Mutating a minibinder against tetratricopeptide repeat protein 30

The starting design is a helical minibinder of 69 residues, and the model cannot place it with confidence anywhere on its target, tetratricopeptide repeat protein 30. All structures and binding outcomes here are computed, and none is measured.

Target sequence: MTAIKDGEYTATIYKLIKDGQYVEAIHILNSQLQKHTKSRAALSLLGYCYYHIQDFTNSAECYEQLTQLHPEVEEYKVYYAQSLYKAGAYPEATKASFVLDNPSSHIKVRRVPSAALKI

Starting binder: MSEEVRESYLSPTIEKFFFLRMGGLSVSEAARRAIEELGRLARELAGNPKAVAQIERERRVFEEAIREE

A model of the two together, with the target as the first chain:
């Protein structure tokens, strides 16, 4: 496997994901996370790739970390809830969906986890 | 520090691209938004030749994506 230089990671990851080679992208993204454990881009794309290969447990773990590191990014909360639901963690998915629908409220919302998990 | 520490090997623009794609934007629209972000980064990092070179390589990725659509 050829070493990937700075600036070439974007092109490499883009091509792998575009072509559906998610497992290869996962390998590279994990390697980057060994060097940069809090990289937003690496975590986000890793969760994306895990989701597409149906590894929803690992996808949820990626997006959980992102919600903690970047609470201002609401999309990570959506993807976290989506991944939890797909992983079969329904109580956690429901709880995550309530926070998403009512971040400043304690009142439950009509949205069901499946509605929050649109692909 | 900030120029070298972060995203020098994975810029936030590729995440932005795929995020927008997950949200339903077309390849062309997501790529245009990524290119706009790269333009902002180029201004912030104009004094850093390595960063500018990386930005240009990444810009070409998204320009090619637009042409392919």
């Amino acid at each position: 496997m050829t070493a990937i230089k700075d600036g070439e990671y974007t092109a490499t990851i883009y091509k792998l994901i575009k072509d559906g080679q998610y497992v290869e992208a996962i390998h590279i993204l994990n390697s980057q996370l060994q060097k940069h454990t809090k990289s937003r881009a690496a975590l986000s794309l890793l969760g994306y790739c895990y989701y597409h290969i149906q590894d929803f447990t690992n996808s949820a773990e990626c997006y959980e970390q992102l919600t903690q590191l970047h609470p201002e990014v609401e999309e990570y909360k959506v993807y976290y809830a989506q991944s939890l639901y797909k992983a079969g963690a329904y109580p956690e998915a429901t709880k995550a969906s309530f926070v998403l629908d009512n971040p400043s409220s304690h009142i439950k919302v009509r949205r069901v986890p499946s509605a929050a998990l649109k692909i | 520090m900030s120029e070298e520490v972060r995203e020098s090997y994975l810029s936030p623009t590729i995440e932005k691209f795929f995020f927008l794609r997950m949200g339903g934007l077309s390849v062309s629209e997501a790529a245009r938004r990524a290119i706009e972000e790269l333009g902002r980064l180029a201004r912030e990092l104009a004094g850093n030749p390595k960063a500018v070179a990386q930005i240009e390589r990444e810009r070409r990725v998204f320009e090619e994506a637009i042409r392919e659509e």

Each new design is made from the best one so far, called the baseline, and compared with it. Mutations always refer to the binder.

Following F19L, the modelled complex is about as stable as before. Position 19 lies in the binder's second helix, and trading its aromatic ring for a smaller hydrophobic side chain leaves the pose uncertain. The starting design remains the baseline.

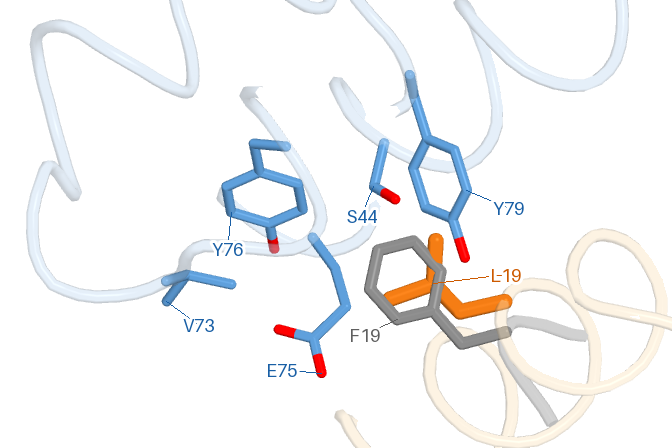
F19L near target S44, Y76 and Y79, with the old side chain in gray, the new one in orange and target residues in blue. Throughout, dashed lines are the polar contacts of just the one model drawn; the text counts only contacts that most of the models share.

E7L, in the first helix, is predicted to leave binding roughly as it is. Leucine replaces a negative charge with a hydrophobic group but finds no lasting partner on the target, and the mutation is dropped.

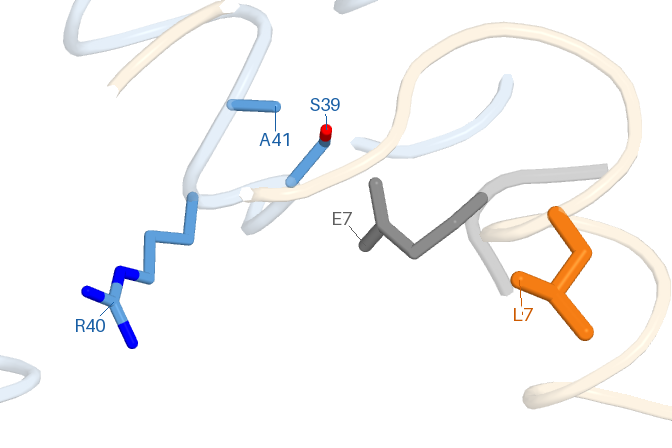
E7L with target S39, R40 and A41.

Compared with the baseline, E7A+A65I is predicted to preserve affinity. A7 grazes target Q32 and H36, while I65, in the fourth helix, rests against target Y14. These contacts bring no clear gain, so neither mutation is kept.

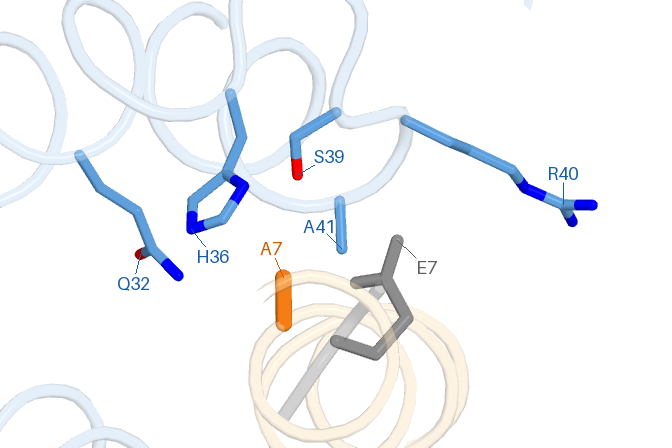
E7A with target Q32, H36 and R40.

Introduced into the starting binder, V61Y+E68D is a predicted setback. Both positions are in the fourth helix, where one side chain grows into a ring and the other shortens. With no reliable pose before or after, contacts cannot explain the decline, and the pair is discarded.

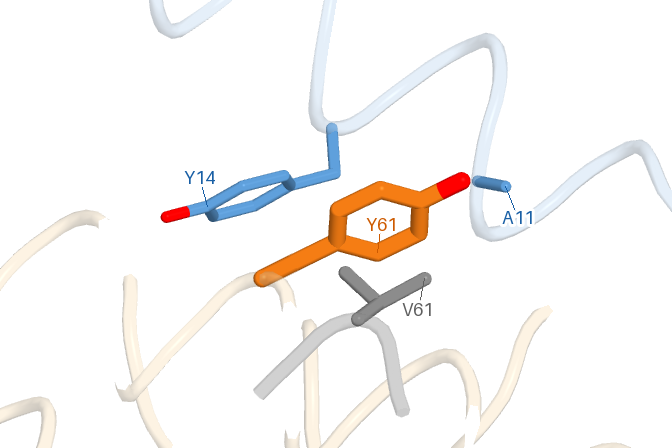
V61Y with target A11 and Y14.

The model output for I14E+F18R is impaired binding. Two hydrophobic residues of the second helix become charged, and the pose stays unresolved. The helix may be losing a surface it could bury against the target, though the two effects cannot be separated. The baseline stands.

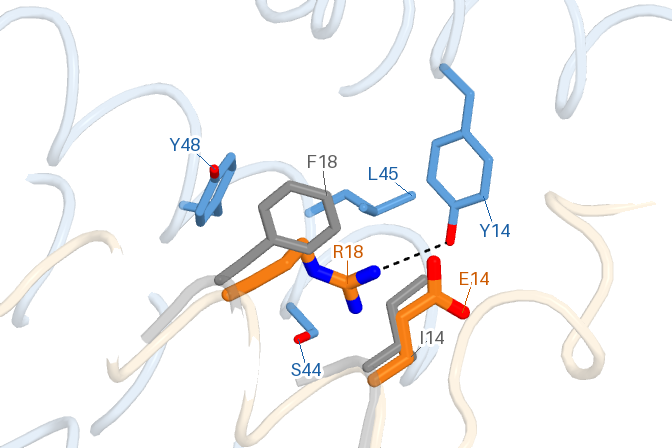
I14E+F18R with target Y14, L45 and Y48, the old binder overlaid on the new pose.

Following F17Y, the complex is predicted to be more stable. The phenylalanine version has no dependable placement, whereas Y17, in the second helix, packs against target Y14. Tyrosine keeps the ring and adds a hydroxyl, which may suit a partly exposed position, although no hydrogen bond to the target appears. This design becomes the baseline.

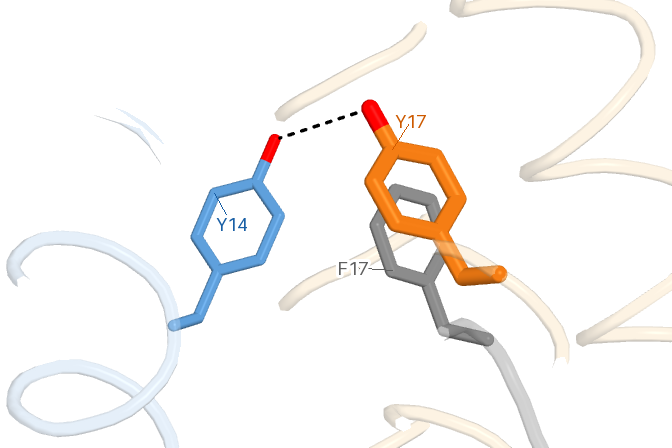
F17Y with target Y14.

E15S+F19M, both in the second helix, strengthens predicted binding. E15 hydrogen bonds to target S44 and Y76 and packs on both, while the shorter S15 lies against S44 and L45. M19 keeps the phenylalanine's partners, target Y48 and Y79. A small residue may let the helix sit closer, and flexible methionine may fit the tyrosines better, but neither mutation can be credited alone. Both join the baseline.

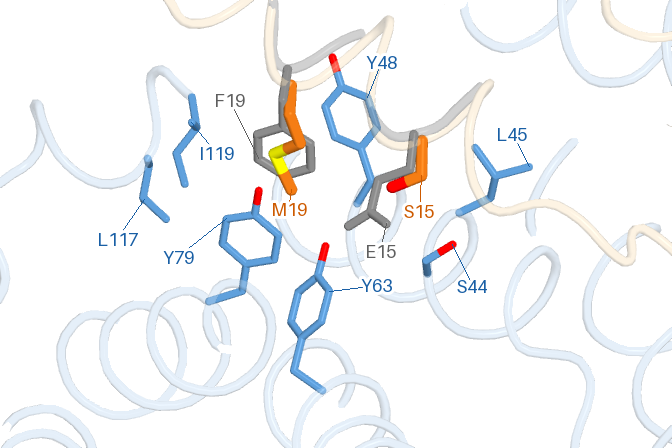
E15S+F19M with target S44, L45, Y48 and Y79.

Compared with this baseline, S8G is predicted to enhance affinity greatly. S8, in the loop after the first helix, only brushes target S39, and G8 makes no steady contact at all. However, the pose shifts, and binder E4 gains a hydrogen bond to S39. Glycine allows backbone angles that other residues disfavor, so it plausibly lets the loop and first helix settle differently. S8G is carried forward with F17Y, E15S and F19M.

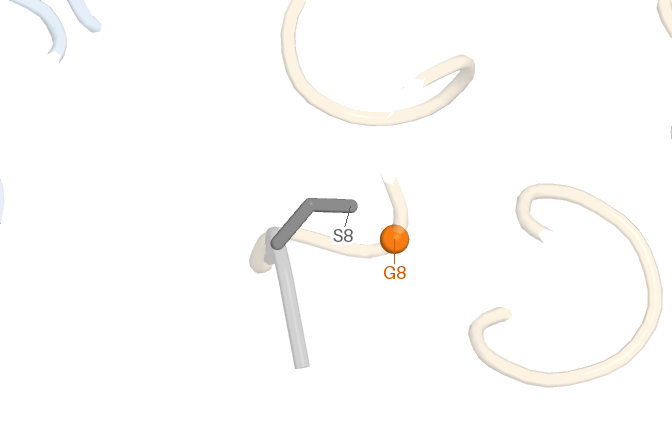
S8G, with the old binder overlaid on the new pose and no target residue near enough to draw.

Introduced into this binder, V5L is a neutral change for predicted binding. Neither side chain at this first-helix position stays in touch with the target, so the extra carbon probably has nothing to act on. V5 is retained.

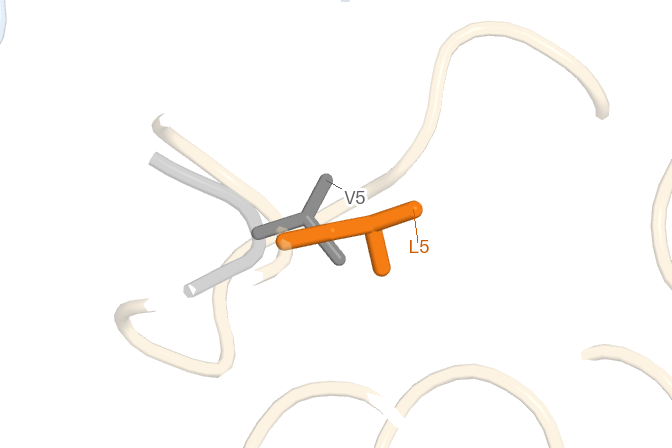
V5L, with no target residue within drawing range.

The model output for E4Q is weaker binding. E4, in the first helix, packs on target S39 and hydrogen bonds both to it and to the backbone of A41. Q4 holds none of these contacts, and the pose moves. The two side chains are similar in size, which suggests that the site prefers a charged carboxylate, a stronger hydrogen bond acceptor than an amide. E4 stays.

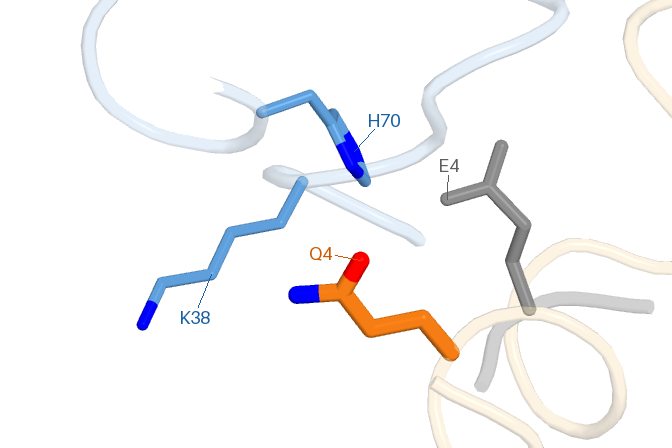
E4Q with target K38 and H70, the old binder superimposed on the new pose.

Following Y9M+V61D, the modelled complex is far less stable. The binder's loop residue Y9 packs on target Q32, K35 and H36 and hydrogen bonds to K35, and methionine keeps none of this. V61 covers target A11 and Y14, while D61 reaches only Y14 and brings a charge to a largely nonpolar patch. As the pose shifts, binder S11 and I14 pick up target T10, and I14 also meets I13, but E4 loses its hold on S39 and A41. Either mutation could be responsible, and both are rejected.

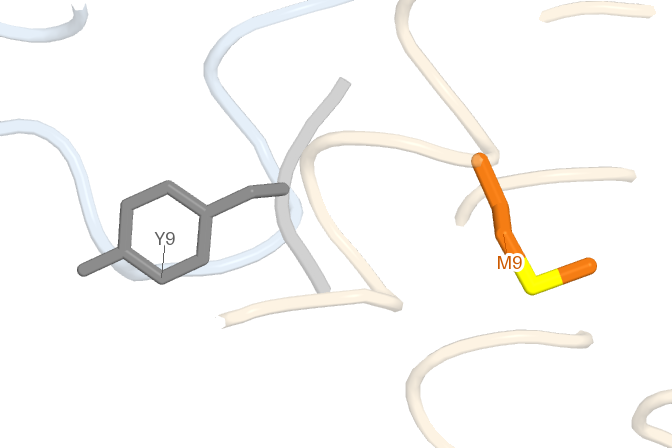
Y9M, with the old binder overlaid on the new pose and no target residue close enough to show.

Y9R+Q54R, in the loop and fourth helix, sharply weakens predicted binding. R9 retains only target H36 of the tyrosine's three partners, and its charge may sit poorly near K35. R54 gives up the hydrogen bond that Q54 makes to target T10. The binder shifts, bringing its L10 onto target A41 and A42 and its I14 onto T10, and the E4 contacts again disappear. Both designs lacking binder Y9 fare badly, which points to its importance, though each carries a second mutation. The baseline is unchanged.

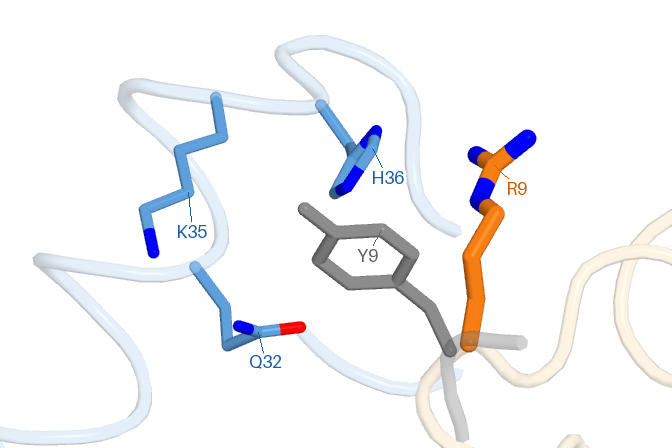
Y9R with target Q32, K35 and H36.

Compared with the baseline, S11A+Y17W is predicted to reduce affinity greatly. Beforehand, loop residue S11 just touches target A41 and Y17 rests on target Y14. Afterward, the binder has no trustworthy pose. Tryptophan may be too bulky, or the serine hydroxyl may help shape the start of the second helix. Neither mutation is adopted.

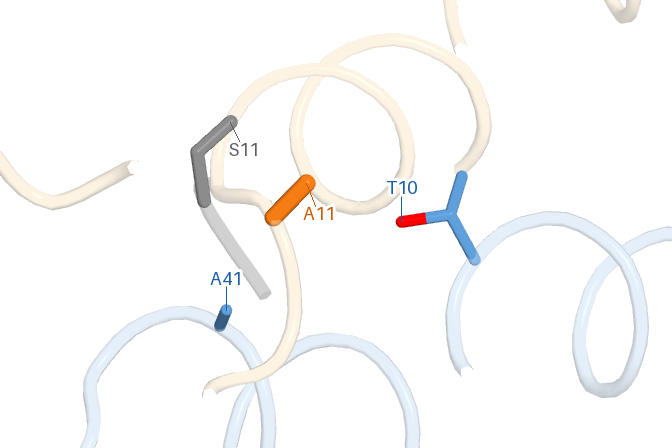
S11A with target T10 and A41.

Introduced alone, L10K is a major predicted setback. L10 reaches from the loop to pack on target Y9, T10 and I13, whereas lysine keeps only target Y9. The pose changes, with binder I14 meeting T10 and E4 losing its bond to the A41 backbone. A branched hydrophobic side chain probably fills this patch in a way that a slender, charged one cannot. L10 is kept.

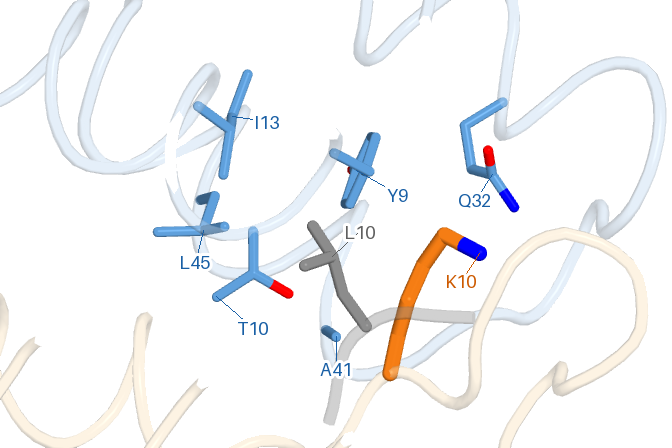
L10K with target Y9, T10 and I13.

The model output for R57L is severely impaired binding. R57, in the fourth helix, lies against target G7, which the shorter leucine hardly reaches, and binder E58 now packs on target T10. So small a change in contacts does not explain so large a loss. Attraction between arginine and the acidic residues flanking G7 might contribute. R57 remains.

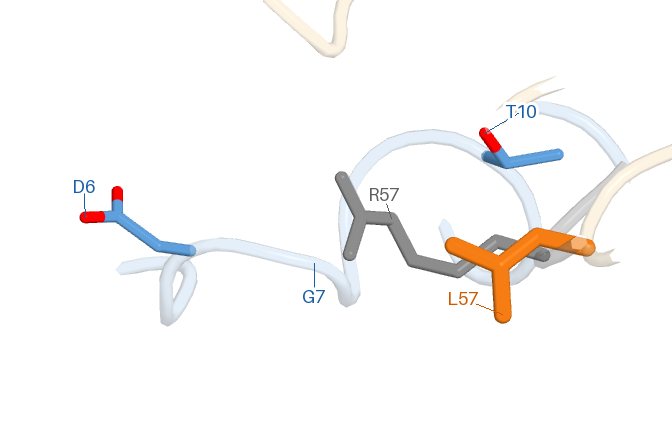
R57L with target D6, G7 and T10.

Following Y17I, the complex is predicted to be much less stable. The packing of Y17 on target Y14 gives way to an uncertain pose, and the mutation is discarded. Hydrophobicity alone seems insufficient here. Tyrosine outperforms both isoleucine and phenylalanine, suggesting that ring and hydroxyl each matter, and the tryptophan design is consistent with a limit on size.

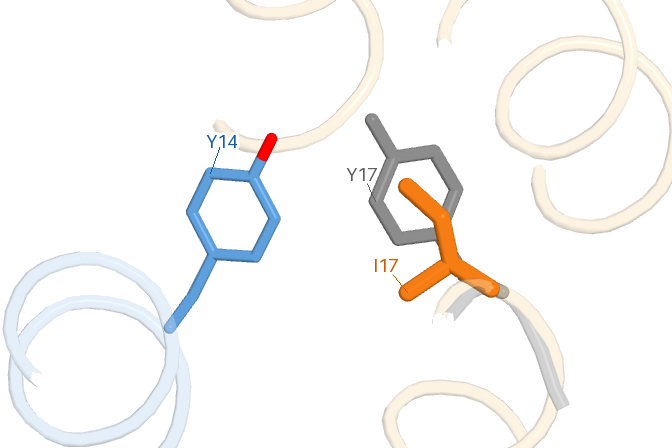
Y17I with target Y14.

The best design overall is S8G+E15S+F17Y+F19M. It is predicted to bind far better than the starting design, and its modelled interface is confident.

Final binder: MSEEVREGYLSPTISKYFMLRMGGLSVSEAARRAIEELGRLARELAGNPKAVAQIERERRVFEEAIREE

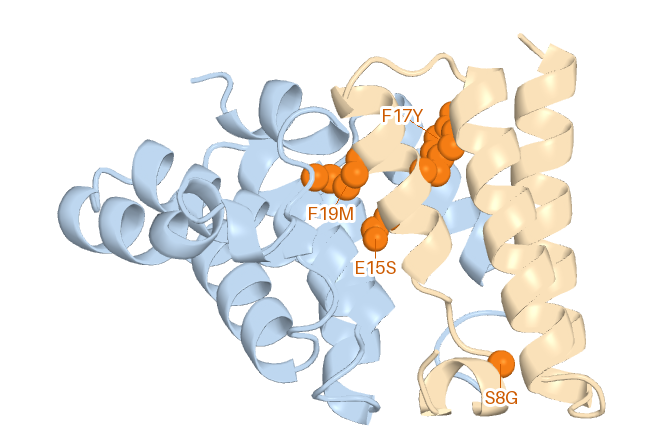
The final complex, with the target in pale blue, the binder in pale orange and side chains that differ from the start as orange spheres.

On this target, the predictions favor a second helix that lays hydrophobic and aromatic side chains across a tyrosine-rich surface. Binder Y17 meets target Y14, and F18 spans Y14, I17, K18, L45 and Y48. Binder I14 rests on L45, M19 on Y48 and Y79, and M22 on Y48. Among them, the small S15 hydrogen bonds to target S44 in the final pose. Of these positions, the preference for tyrosine at 17 has the most direct support.

Ahead of that helix, the predictions favor a carboxylate at position 4 for target S39 and the A41 backbone, glycine at 8, and leucine at 10 for the patch around target I13. R57 is favored beside target G7. Binder Y9, Q54 and V61 also look worth keeping, for their contacts with target K35, T10 and Y14 respectively, although that evidence comes from paired mutations.

The predictions argue against placing charges on the hydrophobic contacts, neutralizing E4 or R57, and replacing the tyrosine at 17. Extra hydrophobic bulk where the binder makes no steady contact, as at positions 5 and 7, brings no expected gain.